Nanobody mutations against an HPt domain-containing protein

The target was an HPt domain-containing protein from Pseudomonadota.

Target sequence: MSEPQNPGSPGATPPSAPAGLDAVALGRLRELDPDGRHGVLQRVLTAFETSLSRMLVQLAAEREGGNAAVVAGVAHTLKSSSASVGALELARACAEVEHRLRTGEPGSLGGDIERLTLAGESALATVRAMLRP

Starting nanobody, numbered sequentially along the chain: QVQLVESGGGLVRPGGSLRLSCAASGSSSSALITGWYRQAPGKQRELVARIFFDGLADYADSVKGRFTISRDNAKNAVYLQMNSLKPEDTAVYYCNARYVSDGVYEYWGQGTQVTVSS

Here is the predicted structure of the unmutated complex.
Amino acid sequence: MSEPQNPGSPGATPPSAPAGLDAVALGRLRELDPDGRHGVLQRVLTAFETSLSRMLVQLAAEREGGNAAVVAGVAHTLKSSSASVGALELARACAEVEHRLRTGEPGSLGGDIERLTLAGESALATVRAMLRP
Amino acid sequence: QVQLVESGGGLVRPGGSLRLSCAASGSSSSALITGWYRQAPGKQRELVARIFFDGLADYADSVKGRFTISRDNAKNAVYLQMNSLKPEDTAVYYCNARYVSDGVYEYWGQGTQVTVSS
């Protein structure tokens, strides 16, 4: 019997998001600098943090009367960058939103923004915790 | 979009020297890692030398002491000085660079032929 173990989240189980970034993706980055002496992983994660922070601001600006092209551009950019650092839930959200906007499938731009924002904020918190332990 | 253009290849006698250049265009920042790879006919492509954004470099054992990789940030270029060339250095030499922006992006040049022959 599965019981919700989340404190204070009635009606919605918090996603059981994986702790941290995907190990396979991080492994690929670590192989570029196996002993870490060049600081490659930190530099990549810092660049991602900066970019994701900026794009979350862009998404917030589109909440009222938003421009679908802007939202699709954010999804397009974040799809590959989030996958490369192992933020796989954000990558999946980006791919699905980009597909919906490109093909015109039913949905709402507000829902797209909400989904990208929630996944993006979760990824941002994860990356920040890794950079500033 | 980043484009990498190699130059400086050619024909040289054993014991001679060549300097390869890899010029990058289309990027406002320096590469995370720039490297030279080579591929001789019938062989797999192999790393020759690479330089990281921090200025430190790695070399394949077969070229250590003979080749030097360097970077000129003002020209957005990376160089491979090849001294004491041997016939086994004969190959197409490729520039490879990885850039960081919102992700990590990899680019390859088209290659430049180096032939070491009497």
């Amino acid at each position: 019997m599965s019981e919700p173990q989340n404190p204070g989240s009635p009606g919605a189980t918090p996603p059981s998001a994986p702790a941290g970034l995907d190990a396979v993706a991080l492994g690929r980055l670590r192989e570029l600098d196996p002993d870490g002496r060049h600081g490659v992983l930190q530099r990549v994660l810092t660049a991602f943090e900066t970019s994701l922070s900026r794009m979350l601001v862009q998404l917030a600006a589109e909440r009222e009367g938003g421009n679908a092209a802007v939202v699709a551009g954010v999804a397009h950019t974040l799809k590959s960058s989030s996958a490369s650092v192992g933020a796989l839930e954000l990558a999946r959200a980006c791919a699905e939103v980009e597909h919906r906007l490109r093909t015109g499938e039913p949905g709402s731009l507000g829902g797209d923004i909400e989904r990208l924002t929630l996944a993006g904020e979760s990824a941002l918190a994860t990356v920040r915790a890794m950079l500033r332990p | 979009q980043v484009q990498l253009v190699e130059s400086g290849g050619g024909l040289v006698r054993p014991g001679g020297s060549l300097r390869l250049s890899c010029a990058a265009s289309g990027s406002s920042s320096s590469a995370l890692i720039t490297g030279w790879y080579r591929q001789a006919p019938g062989k797999q492509r192999e790393l020759v030398a690479r330089i990281f954004f921090d200025g430190l470099a790695d070399y394949a054992d077969s070229v250590k002491g003979r080749f030097t990789i360097s970077r000129d940030n003002a020209k957005n270029a990376v160089y491979l000085q090849m001294n004491s060339l041997k016939p086994e250095d004969t190959a197409v030499y490729y520039c490879n660079a990885r850039y960081v922006s919102d992700g990590v992006y990899e680019y390859w040049g088209q290659g430049t032929q180096v032939t070491v022959s009497s």

All structures and effects on binding below were computed, so they are plausible estimates rather than measurements.

1. Versus the starting design, the Ile33Lys + Phe53Gln variant was probably a far weaker binder. In the starting binder, CDR1 Ile33 had rested on target Leu32, and CDR2 Phe53 had covered target His38, Gly39, Val40 and Arg43. With both positions polar, the nanobody could not be placed reliably. Lost hydrophobic contact was a likely cause, though neither mutation could be singled out. Both were dropped.

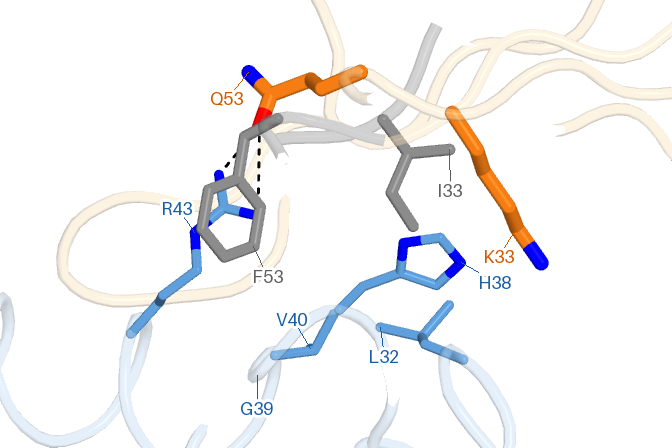
Ile33Lys + Phe53Gln, with old side chains in gray, new ones in orange, and target Leu32, His38, Gly39, Val40 and Arg43 in blue. Only one of the repeated predictions is pictured each time, with dashes for its possible hydrogen bonds; only those that persist from model to model count as bonds in the text.

2. Given Ile33Phe + Arg98Lys, the variant was expected to fall short of the running best in binding the target. Phe33 still met target Leu32, as isoleucine had, but CDR3 Lys98 only grazed that leucine, where arginine had lain against it. Lysine may have missed the broad face of the guanidinium group, or phenylalanine may have fitted less well. A new contact between binder Leu32 and target Val44 did not compensate, and the starting design stayed.

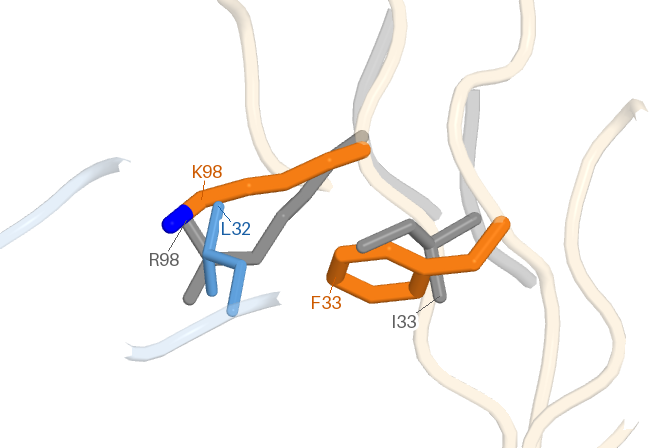
Ile33Phe + Arg98Lys beside target Leu32.

3. Asp54Ala + Leu56Arg seemed to leave predicted affinity about intact. In CDR2, Ala54 gave up the aspartate's hydrogen bond and contact with target His38, but binder Asp58 formed a hydrogen bond to that histidine instead. Arg56 kept the leucine's His38 contact and hydrogen-bonded to the backbone of target Arg37, while bringing two positive charges close. Gains and losses plausibly cancelled, and the pair was not kept.

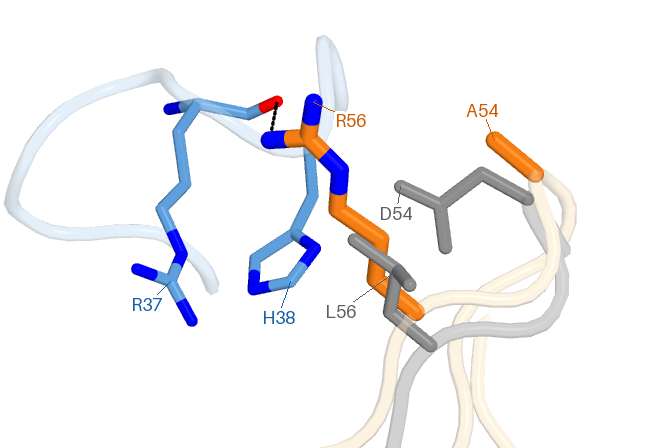
Asp54Ala + Leu56Arg with target Arg37 and His38.

4. Versus the running best, the Phe52Leu + Val104Thr variant was probably a much weaker binder. CDR2 Phe52 had sat against target His38 and Val40, and CDR3 Val104 against target Val44. The variant had no dependable binding position and was discarded. Either losing the aromatic ring or adding a hydroxyl to a nonpolar contact could have been responsible.

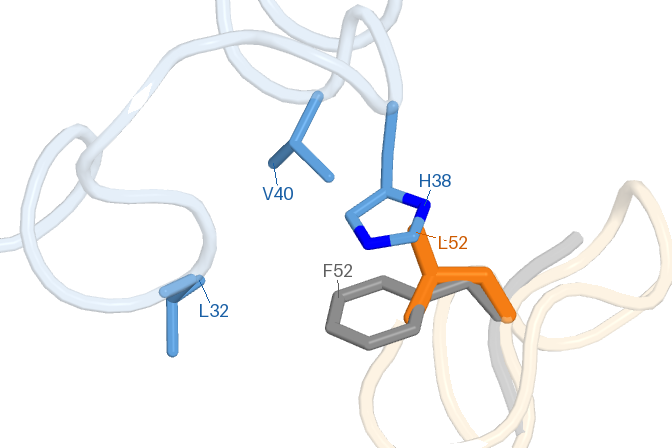
Phe52Leu, laid onto the earlier design's pose, with target Leu32, His38 and Val40.

5. Given Asp102Gly + Val104Thr, the variant was expected to surpass the running best in binding. Asp102 in CDR3 had touched target Ser81, whereas Gly102 made a backbone-to-backbone hydrogen bond with target Phe48. Thr104 retained the valine's contact with target Val44 and added a backbone hydrogen bond to target Ser84. Glycine's flexibility may have let the loop settle closer, though its effect was not isolated. Both mutations were carried forward, and threonine's acceptance here cast suspicion on Phe52Leu in step 4.

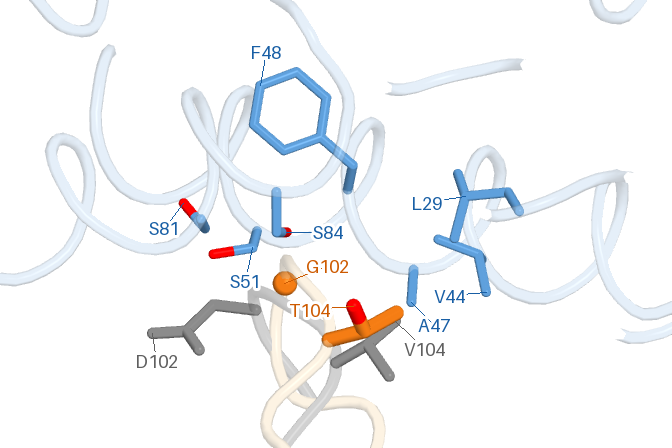
Asp102Gly + Val104Thr among target residues including Val44, Phe48, Ser81 and Ser84.

6. Ile33Leu seemed to diminish predicted affinity sharply. Leucine touched target Leu32 just as isoleucine had, but the nanobody bound in a different pose. Because the two side chains match in size and are similarly hydrophobic, isoleucine's branching near the backbone probably helped seat the binder. Ile33 stayed.

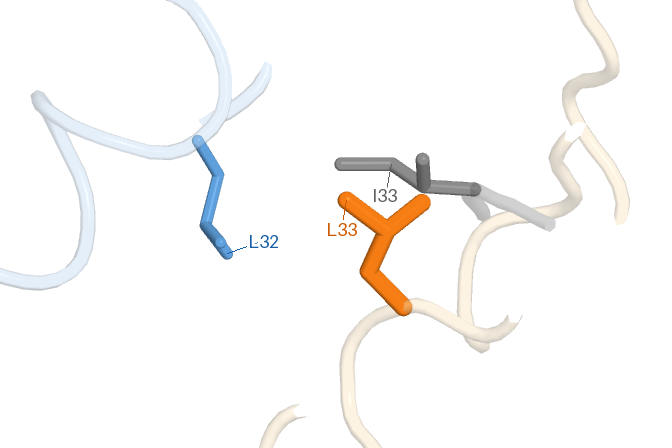
Ile33Leu next to target Leu32.

7. Versus the running best, the Phe52Thr + Leu56Lys variant was probably far weaker at binding. Phe52 had contacted target His38 and Val40, with Leu56 also on His38, and no trustworthy complex emerged without them. As in step 4, removing the ring was a likely cause, although a lysine near target Arg37 might also have hurt. Neither mutation was retained.

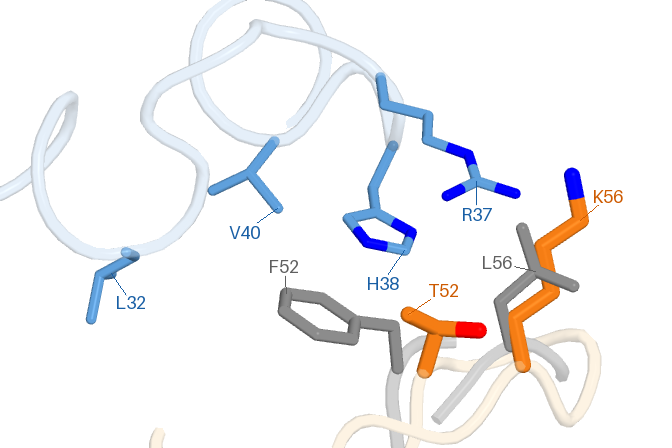
Phe52Thr + Leu56Lys, superimposed on the earlier design's pose, with target Leu32, Arg37, His38 and Val40.

8. Given Ile33Leu + Arg50Ala, binding was expected to fall far short of the running best. Ile33 had leaned on target Leu32, while CDR2 Arg50 had hydrogen-bonded to that residue's backbone. The variant's placement was uncertain, and it was set aside. Ile33Leu had already been damaging alone, so the cost of losing Arg50 remained unknown.

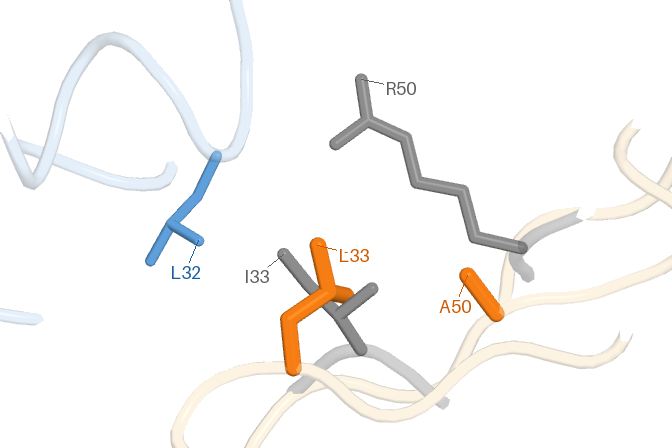
Ile33Leu + Arg50Ala with target Leu32.

9. Leu56Glu seemed to enhance predicted affinity. Glutamate preserved the leucine's contact with target His38 and added a salt bridge to target Arg37, while binder Thr104 gained contact with target Ser84. A negative charge apparently suited this arginine-bearing loop, where neither variant with a positive residue at binder position 56 had brought a gain. Glu56 joined the running best.

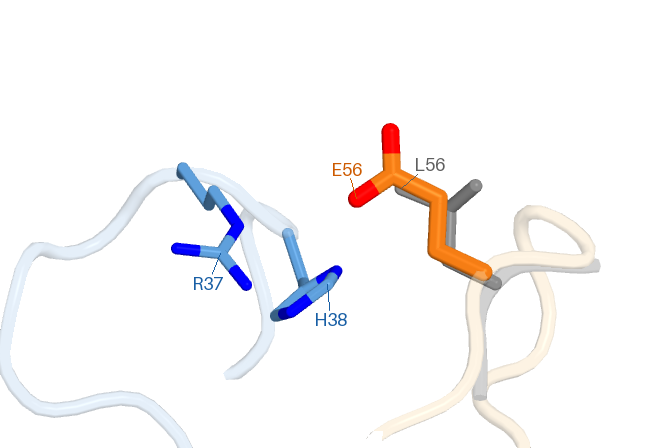
Leu56Glu beside target Arg37 and His38.

10. Versus the running best, the Leu32Asp variant was probably a much weaker binder. The binder's Leu32, in CDR1, had lain against target Arg43, and aspartate kept that contact while adding a salt bridge. However, binder Phe53 shifted from target His38 to Val40, and Thr104 lost its packing against target Val44 and Ser84 despite gaining a hydrogen bond to Ser84. Those disturbances may have outweighed the new charge pair. The variant was rejected.

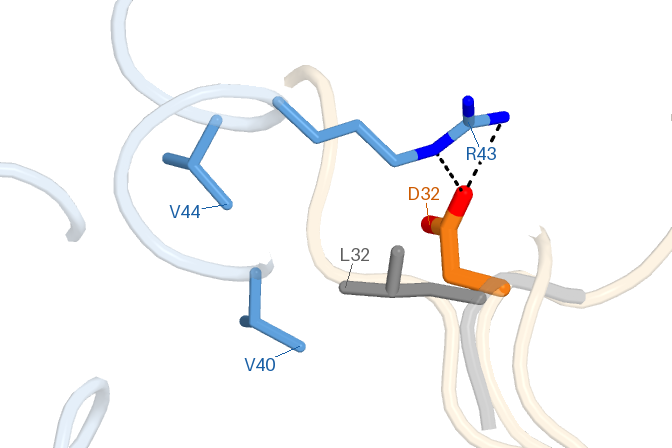
Binder Leu32Asp with target Val40, Arg43 and Val44.

11. Given Phe53Lys + Gly103Ala, the variant was expected to bind far less well than the running best. Lys53 lost the ring's contact with target His38 and remained against target Arg43, a like charge. Ala103 pressed on target Ser80 and Ser81, where glycine had only brushed Ser81 and Ser84. Nearby, Thr104 lost its packing and backbone hydrogen bond with Ser84, and binder Tyr105 lost its hydrogen bond to Ser80. The added methyl may have displaced CDR3, but either mutation could have been costly, and both were dropped.

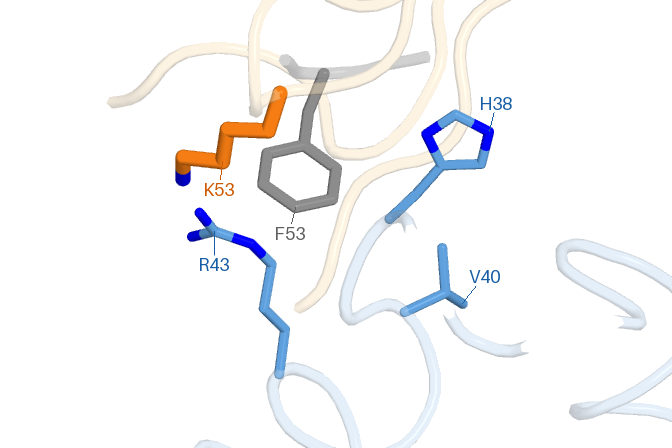
Phe53Lys with target His38, Val40 and Arg43.

12. Arg98Gln + Tyr105Arg seemed to diminish modelled affinity greatly. Gln98 maintained the arginine's contact with target Leu32. Arg105 hydrogen-bonded to target Ser80, as tyrosine had, but lacked its bond to the backbone of target Ser81. Binder Thr104 also lost packing against target Ser84, while Phe53 gained target Val40. A looser hold on the serines was a plausible explanation, though Gln98 could have contributed. The running best was unchanged.

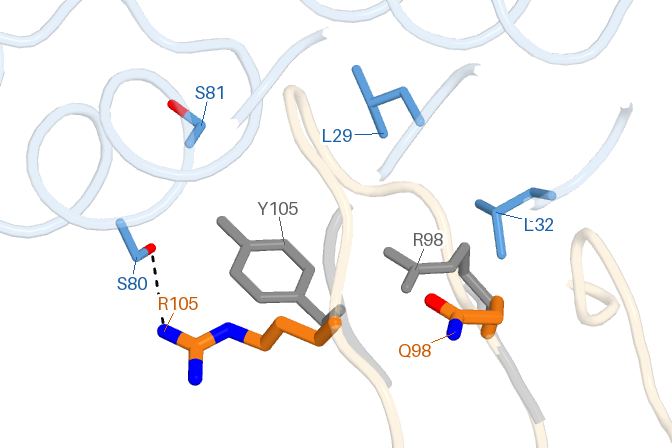
Arg98Gln + Tyr105Arg with target Leu29, Leu32, Ser80 and Ser81.

13. Versus the running best, the Leu32Asp + Ser101Asp variant was probably the stronger binder. Asp32 replaced the leucine's packing against target Arg43 with a salt bridge. Binder Ile33 moved from target Leu32 to Val40, and Arg50 and Phe52 closed onto that leucine. Phe53 left target His38, and Tyr105 lost its hydrogen bond to target Ser80. Only Ser101Asp distinguished this variant from step 10, yet neither residue at that CDR3 position touched the target steadily, so direct contacts did not explain the reversal. Both mutations were carried forward.

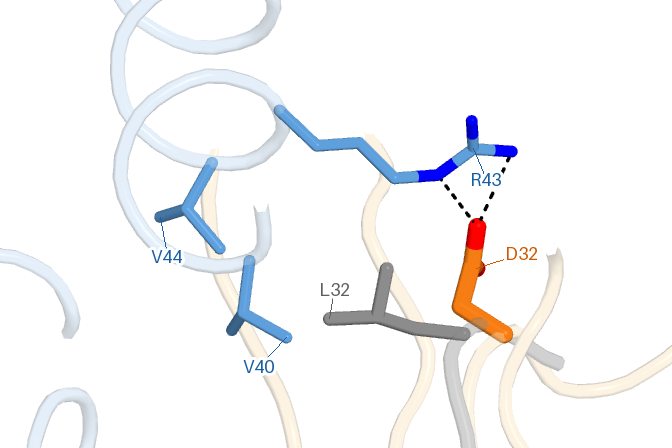
Binder Leu32Asp alongside target Val40, Arg43 and Val44.

14. Given Tyr105Leu, the variant was expected to fall far below the running best in binding. Tyrosine had rested on target Ser80 and hydrogen-bonded to the backbone of target Ser81, whereas leucine made no lasting contact. It presumably lacked the reach and polar tip for this patch. A new hydrogen bond from binder Asp58 to target His38 did not make up the loss, and Tyr105 stayed.

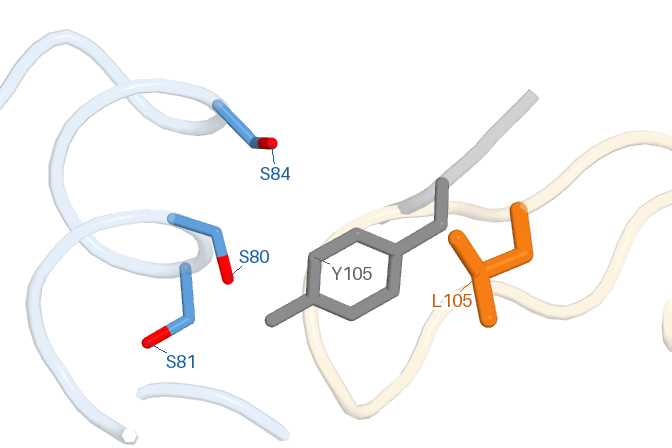
Tyr105Leu with target Ser80, Ser81 and Ser84.

15. Asp32Tyr + Tyr105Ile seemed to diminish predicted affinity. Tyr32 exchanged the salt bridge to target Arg43 for packing across target Val40, Arg43 and Val44, while Ile105 lost the tyrosine's hold on target Ser80 and Ser81. Neighbouring contacts shifted, and binder Asp58 lost its salt bridge to target Arg37. The decline was smaller than in step 14, perhaps because the new ring partly compensated, but the pair was not adopted.

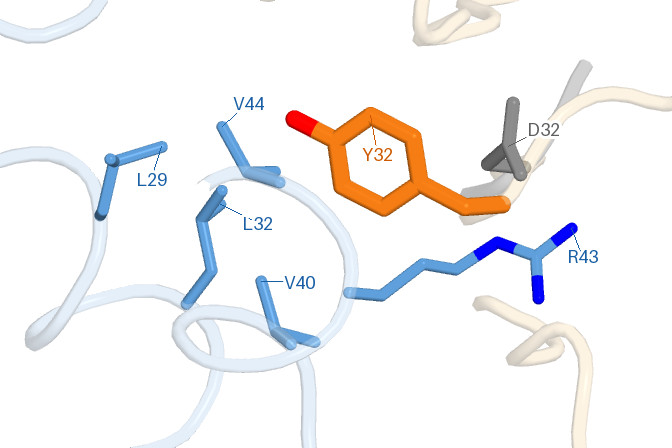
Asp32Tyr with target Leu29, Leu32, Val40, Arg43 and Val44.

16. Versus the running best, the Asp32Glu + Thr104Ile variant was probably about as good a binder. Glu32 kept the salt bridge to target Arg43 and added packing there and on target Val40. Ile104 retained the threonine's contacts with target Val44 and Ser84, including the backbone hydrogen bond, and reached target Leu29. Binder Ile33 regained target Leu32, but Arg50 and Phe52 stopped packing against it and Phe53 left Val40, possibly offsetting the gains. Neither mutation was kept.

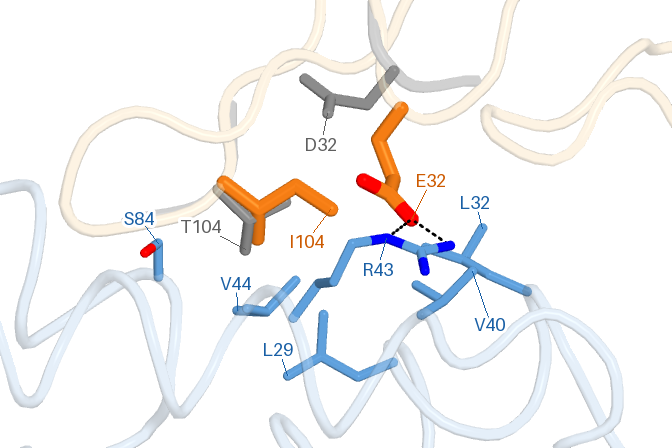
Asp32Glu + Thr104Ile among target residues including Leu29, Val40, Arg43, Val44 and Ser84.

The overall best design came from step 13 and carried Leu32Asp + Leu56Glu + Ser101Asp + Asp102Gly + Val104Thr. It had a confidently modelled interface and was predicted to bind far better than the starting nanobody.

Final sequence: QVQLVESGGGLVRPGGSLRLSCAASGSSSSADITGWYRQAPGKQRELVARIFFDGEADYADSVKGRFTISRDNAKNAVYLQMNSLKPEDTAVYYCNARYVDGGTYEYWGQGTQVTVSS

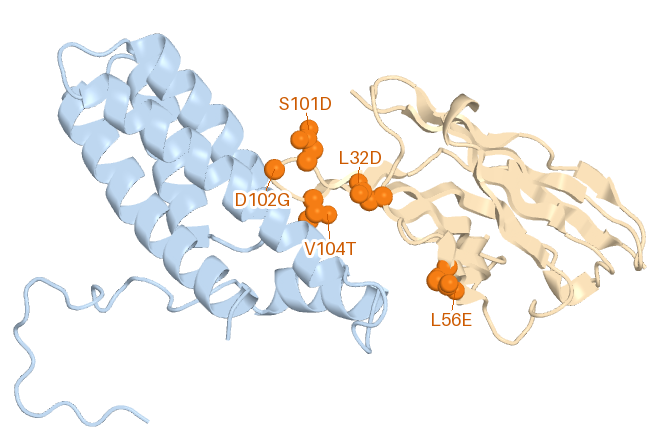
The whole final complex, with the target in pale blue, the binder in pale orange and side chains that differ from the start as orange spheres.

The predictions favored a hydrophobic centre, with binder Ile33, Phe52, Phe53 and Val100 covering target Leu32, His38, Val40, Arg43 and Val44, and binder Arg50 and Arg98 also against that leucine. Around it they favored acidic binder residues: Asp54 and Glu56 at target His38, Asp58 paired with target Arg37, and Asp32 paired with target Arg43. Glu56's own salt bridge did not persist in the final complex, and Asp32 helped only alongside Asp101. In CDR3, they favored Gly102 together with Thr104, or comparably Ile104 when paired with Glu32, and Tyr105 reaching target Ser80 and Ser81.

The clearest changes to avoid, according to the predictions, were leucine at binder position 33 or 105 and Leu32Asp alone. Every variant that replaced Arg50, Phe52, Phe53, Arg98 or Gly103 also fared worse, although each carried a second mutation that could have shared the blame.